User: The target is the plasmid mobilization relaxosome protein MobC, from Gammaproteobacteria.

Target sequence: MTAIKRNKVYKVRFSDAEVQKIKDANILNIAKYLRDTSLAQIDATQGNAKKKNQENHYTKLDRDFLLELSRIGGNINQIAKAINTDIASSRPLDAARLLHLLIGIDQTLKELKK

Starting binder sequence: MELTEEEKERRRKERKELIKELKELLKELIKYHTELVKLAMFIDDNPDKFSDEDQEELFEIFEKMQRISRKMEEKTREYEELQ

Computed backbone of the complex, before any changes:
């Protein structure tokens, strides 16, 4: 990440009363305070903060969706192992165990359908 | 390393398309899951009627589910590479 270069200077005049108000608010870095609040106000007016929050929300929704898909993949792998174990042992497929494993996926699938 | 605004937008559009594709794969997965549940319930309720043909049908349905799951894993990896 590249640091932001701040090489533009503006001078601001305050009255004695305005300086006292700033001191009473216990603001330690006046330059930073002015920069942060003015830029935040500009962003709010232009709707930039709303767009940024929406993009983070959608990314979180995608991550949650993908996590649930990964859980389904794991469950399918469990079913595959159960089936292959029965085949390797020359046993009939255990339908009750298969159904139990399939039911384990069912809640996740219902949540993903919304 | 920083991405341009054009590249950020391209990646965002590609991620959205991958989610759309994953949702279509999920619809297919749910279809086969439903079929497999119905067949498993029938066999569980009627163990004396479990034939070699029924077992082959189970394997075929499950194999389709596995194929869909592998495609979903591939697209999930593609999505994660675009973060």
């Amino acid at each position: 990440m590249t640091a932001i270069k701040r090489n533009k200077v503006y001078k601001v005049r305050f009255s004695d009363a305005e300086v006292q108000k700033i001191k009473d608010a216990n603001i330690l870095n006046i330059a930073k305070y002015l920069r942060d609040t003015s830029l935040a106000q500009i962003d709010a007016t232009q709707g930039n903060a709303k767009k940024k929050n929406q993009e983070n929300h959608y990314t979180k929704l995608d991550r949650d969706f993908l996590l649930e898909l990964s859980r389904i993949g794991g469950n399918i792998n469990q079913i595959a192992k159960a089936i292959n174990t029965d085949i390797a042992s020359s046993r009939p497929l255990d339908a009750a165990r298969l159904l139990h494993l399939l039911i384990g996926i069912d809640q996740t699938l219902k949540e993903l359908k919304k | 390393m920083e991405l341009t605004e054009e590249e950020k937008e391209r990646r965002r559009k590609e991620r959205k398309e991958l989610i759309k594709e994953l949702k279509e794969l999920l619809k297919e997965l749910i279809k086969y899951h439903t079929e497999l549940v119905k067949l498993a319930m029938f066999i569980d309720d009627n163990p004396d009627k479990f034939s070699d043909e029924d077992q082959e049908e189970l394997f075929e349905i499950f194999e389709k589910m596995q194929r869909i799951s592998r495609k979903m894993e591939e697209k999930t990896r593609e999505y994660e590479e675009l973060q």

Reply: Every structure and effect described here is a computed prediction, not a measurement.

User: The first design changes the binder from F to W at position 62. What happens?

Reply: F62, on the binder's second helix, rests against the target's I76, I79, A80 and I83. The change is expected to reduce affinity. W62 meets the same residues, and binder S69 gains contact with target I76, so the contacts alone don't explain the loss. The larger ring may fit this hydrophobic patch less well. The starting design remains the running best.

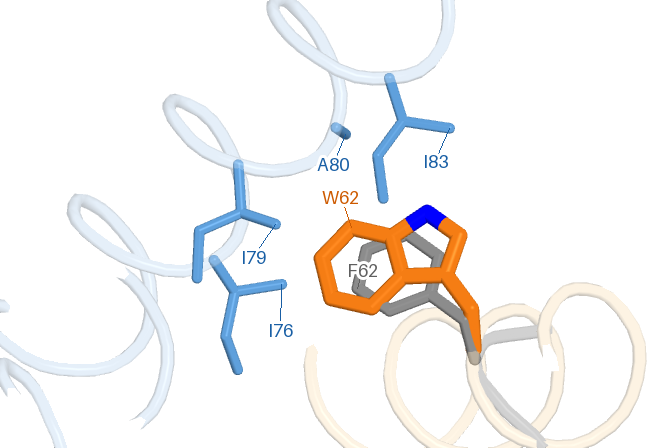
F to W at position 62, with the old binder laid onto the new pose, the old side chain gray, the new one orange, and target I76, I79, A80 and I83 blue. Dashes in these pictures mark polar contacts in a single prediction; the description keeps to bonds found in a majority of the models.

User: What about T to K at position 34?

Reply: T34 sits on the binder's first helix and has no consistent contact with the target. The modelled interface is essentially unchanged. K34 finds no steady partner either, which probably explains the indifference, and T34 stays.

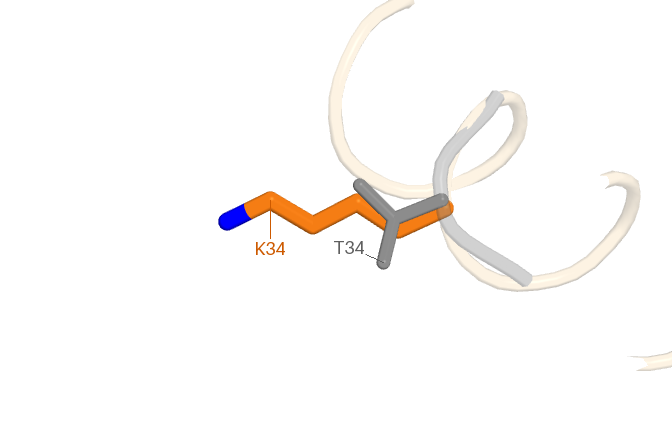
T to K at position 34, with no target residue close enough to draw.

User: And E to K at position 2?

Reply: E2 lies in a loop at the binder's N terminus, without a stable target contact. Reversing its charge is computed to be neutral. Lysine forms no lasting interaction there, and the change is not kept.

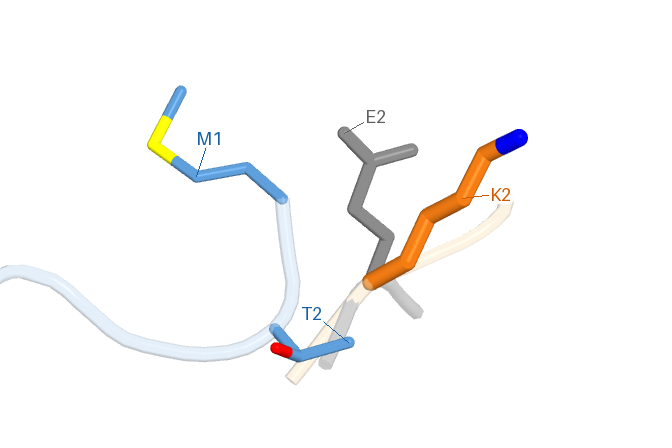
E to K at position 2, with target M1 and T2.

User: How does L to R at position 26 fare?

Reply: L26, on the first helix, touches the target's F65 and L112. The modelled interface deteriorates. R26 keeps both partners, reaches target L109 and hydrogen bonds to its backbone. Placing a charge among hydrophobic side chains probably costs more than that bond returns, so leucine stays.

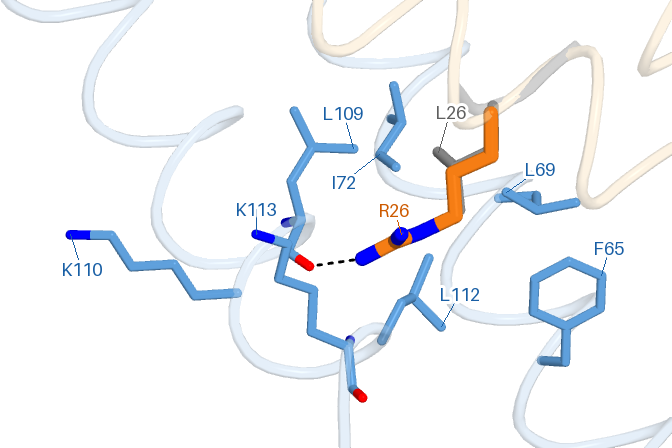
L to R at position 26, with target residues including F65, L109 and L112.

User: What does Q to E at position 66 do?

Reply: Q66, on the second helix, only grazes the target's I76 and A80. Predicted affinity stays about the same. E66 is just as peripheral, so its charge can probably remain in water. The running best keeps Q66.

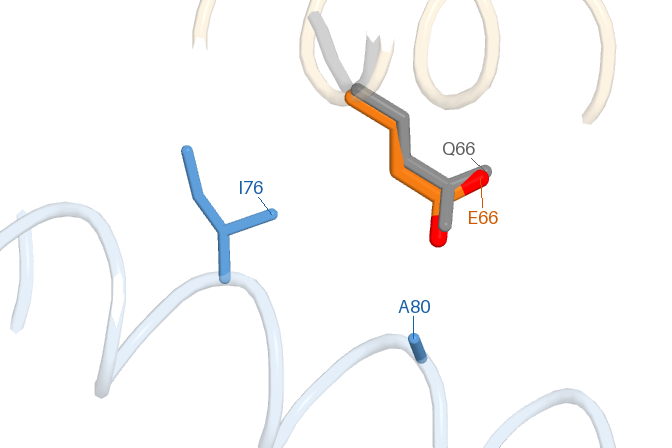
Q to E at position 66, with target I76 and A80.

User: And M to V at position 72?

Reply: M72 extends from the second helix to the target's L69. This change is computed to be strongly unfavorable and is dropped. V72 still touches L69, and binder F62 gains target L98, so the contacts don't account for so large a loss. Valine is shorter, branches near the backbone and suits helices less well, any of which could spoil the fit.

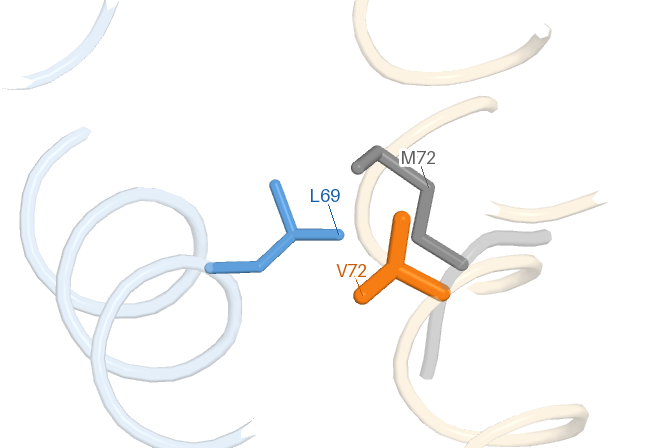
M to V at position 72, with target L69.

User: What happens with L to Y at position 22?

Reply: L22, on the first helix, lies against the target's F65 and L69. The change is expected to reduce affinity sharply. The binder can no longer be placed on the target with confidence, so its new contacts are unknown. A plausible reading is that the bulky ring and polar hydroxyl don't fit where leucine does. L22 stays.

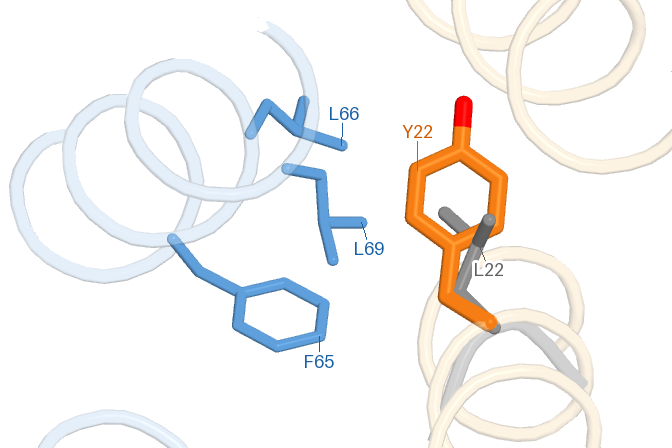
L to Y at position 22, with the variant laid onto the earlier design's pose beside target F65, L66 and L69.

User: What about L to K at position 26?

Reply: The running best still has leucine here, against the target's F65 and L112. Lysine is computed to be unfavorable and is not kept. K26 only brushes target F65, L112 and K113, while binder D44 loses target A96. Together with the arginine result, this suggests that a positive side chain is a poor substitute for hydrophobic packing here.

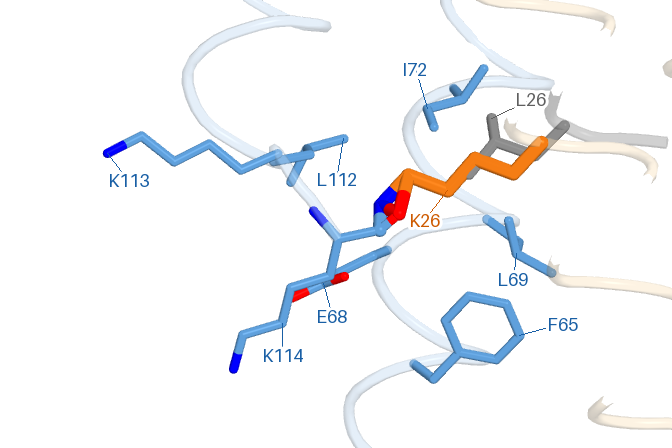
L to K at position 26, with target residues including F65, L112 and K113.

User: How does A to V at position 40 fare?

Reply: A40, on the first helix, touches the target's L99. The modelled interface improves. V40 reaches target A95, L98 and L102 as well as L99, although binder L58 loses its contact with L98. The added methyl groups probably fill hydrophobic space that alanine leaves open. This design becomes the running best.

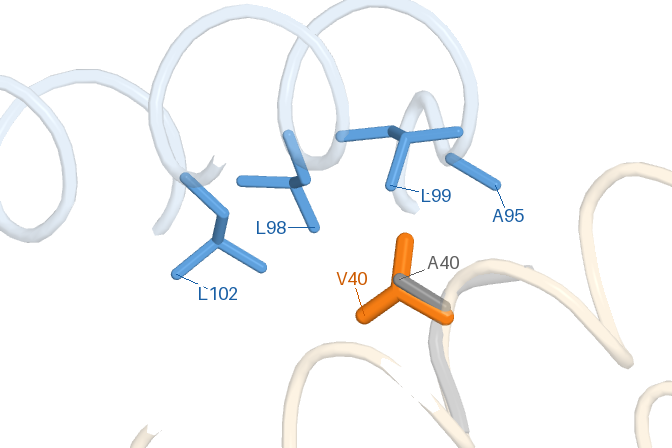
A to V at position 40, with target A95, L98, L99 and L102.

User: And S to N at position 69?

Reply: Binder S69, on the second helix, makes glancing contact with the target's G73 and I76. No real shift in affinity is expected. N69 sits more firmly against I76, but a polar amide probably gains little from a hydrophobic neighbor. Serine stays.

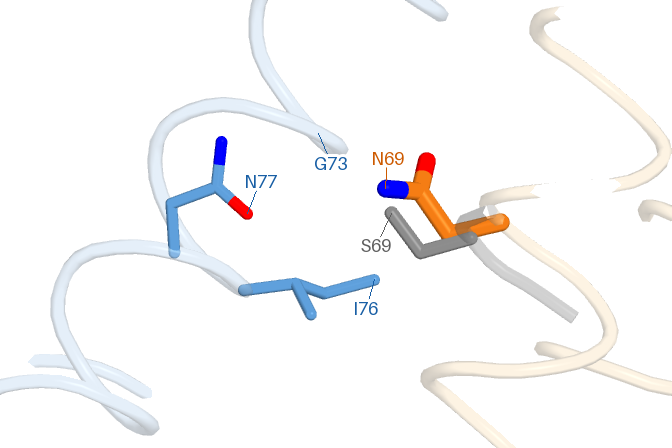
S to N at position 69, with target G73, I76 and N77.

User: What does V to T at position 37 do?

Reply: V37, on the first helix, leans on the target's L102. The change is expected to enhance affinity. T37 only skims target L99 and L102, while binder D44 gains contact with L99. These contacts don't clearly explain the gain, though threonine's hydroxyl may suit a partly exposed edge. T37 joins V40 in the running best.

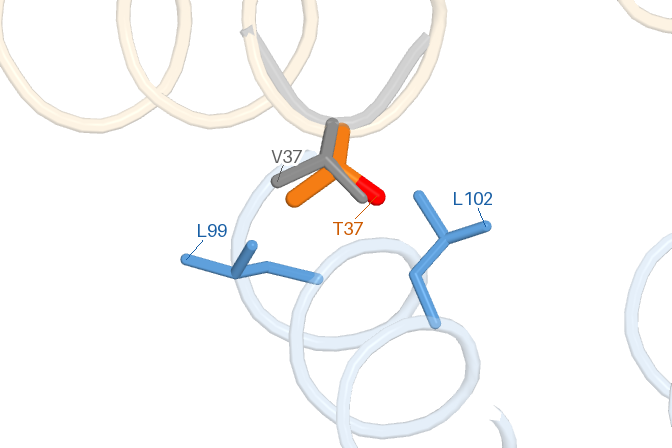
V to T at position 37, with target L99 and L102.

User: What about D to E at position 44?

Reply: D44, late in the first helix, now touches the target's A96 and L99. Lengthening it is computed to make little difference. E44 keeps A96 and loses L99, which suggests that this particular contact matters little. D44 is retained.

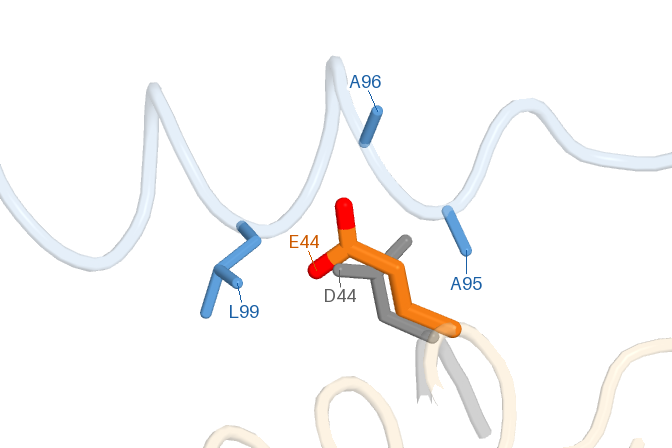
D to E at position 44, with target A95, A96 and L99.

User: What happens with Y to H at position 79?

Reply: Y79, on the second helix, hydrogen bonds to the target's D62 and lies against both D62 and L66. With histidine, the modelled interface deteriorates. H79 instead touches and hydrogen bonds to target Y58, and binder R15 picks up target H57 and Y58. Meanwhile, binder R12 loses a salt bridge to target E55, and binder T76 loses target L66. The shorter ring seems unable to hold the original arrangement, so Y79 stays.

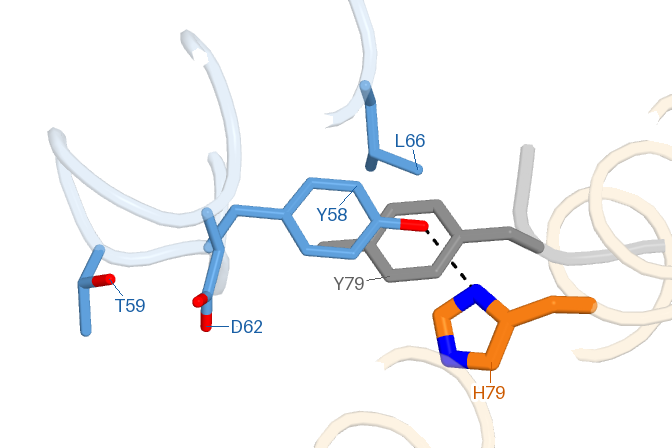
Y to H at position 79, with target Y58, T59, D62 and L66.

User: And M to A at position 41?

Reply: M41, on the first helix, contacts the target's L99. Predicted affinity holds about level. A41 still touches L99, so the rest of the methionine side chain probably adds little. The running best keeps M41.

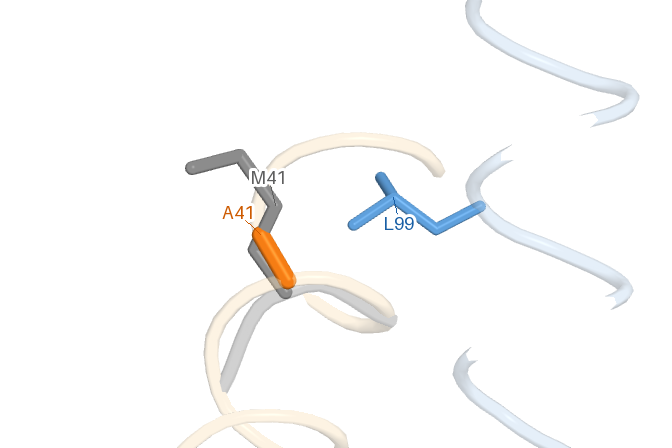
M to A at position 41, with target L99.

User: How does H to K at position 33 fare?

Reply: H33, on the first helix, hydrogen bonds to the backbone of target L102 and touches target I105, D106 and L109. The change is computed to be about neutral. K33 forms a salt bridge with D106 and lies along L102 and I105, giving up the backbone bond and L109. Binder I30 also loses target K113, and binder D44 loses target L99. Gains and losses plausibly cancel, and H33 stays.

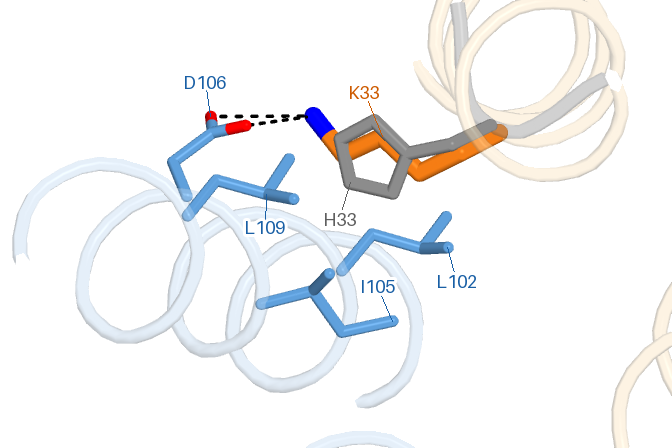
H to K at position 33, with target L102, I105, D106 and L109.

User: What does I to E at position 30 do?

Reply: I30, on the first helix, rests against the target's L109 and K113. The change is computed to be favorable. E30 keeps the L109 contact and forms a salt bridge with K113. Binder L26 gains target L69 and L109, while binder D44 loses target L99. Glutamate probably suits this mixed site because its carbon stem can meet the leucine while its charge pairs with the lysine. E30 enters the running best.

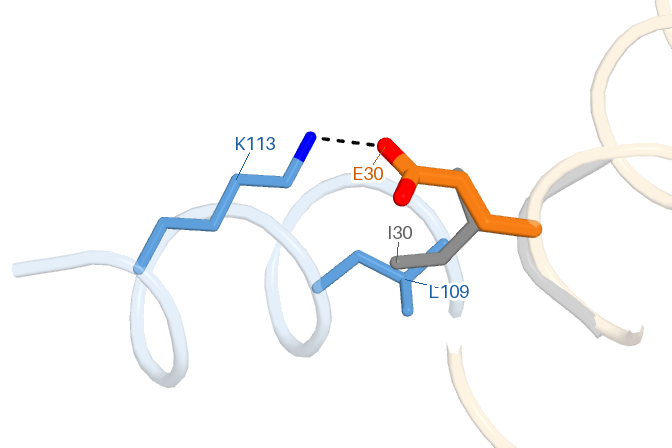
I to E at position 30, with the old binder laid onto the new pose beside target L109 and K113.

User: Which design is best overall?

Reply: It is the one combining A to V at position 40, V to T at position 37 and I to E at position 30. Its modelled interface improves greatly over the start and is predicted with confidence.

Final binder sequence: MELTEEEKERRRKERKELIKELKELLKELEKYHTELTKLVMFIDDNPDKFSDEDQEELFEIFEKMQRISRKMEEKTREYEELQ

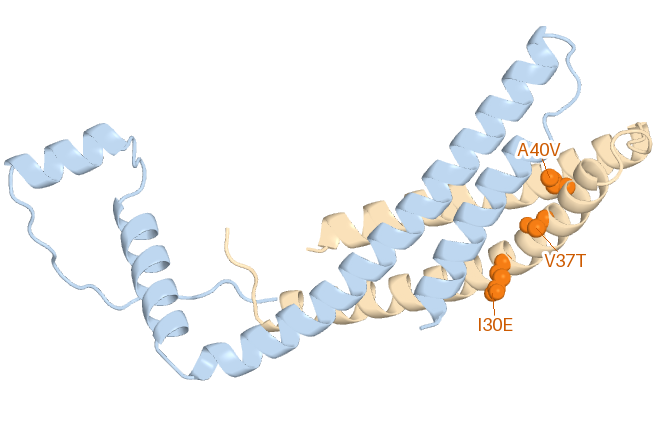
The whole final complex, with the target pale blue, the binder pale orange and the side chains that differ from the start as orange spheres.

User: What does this target want from a binder?

Reply: The predictions favor two helices presenting a closely fitted hydrophobic face. Binder L22, L26 and M72 cover the region around target F65 and L69, while binder F62 meets target I76, I79, A80 and I83. At binder position 40, valine is preferred over alanine for the patch around target L98, L99 and L102.

Polar groups are favored at particular sites: binder Y79 bonding to target D62, binder E30 pairing with target K113 and, for less clear reasons, threonine at position 37. Binder position 33 accepts histidine or lysine near target D106. The changes tried at binder positions 2, 34, 41, 44, 66 and 69 make little predicted difference.

In the binder, the predictions argue against positive charge at 26, the bulkier tyrosine at 22 or tryptophan at 62, and the shorter valine at 72 or histidine at 79, with the heaviest penalties at 22 and 72.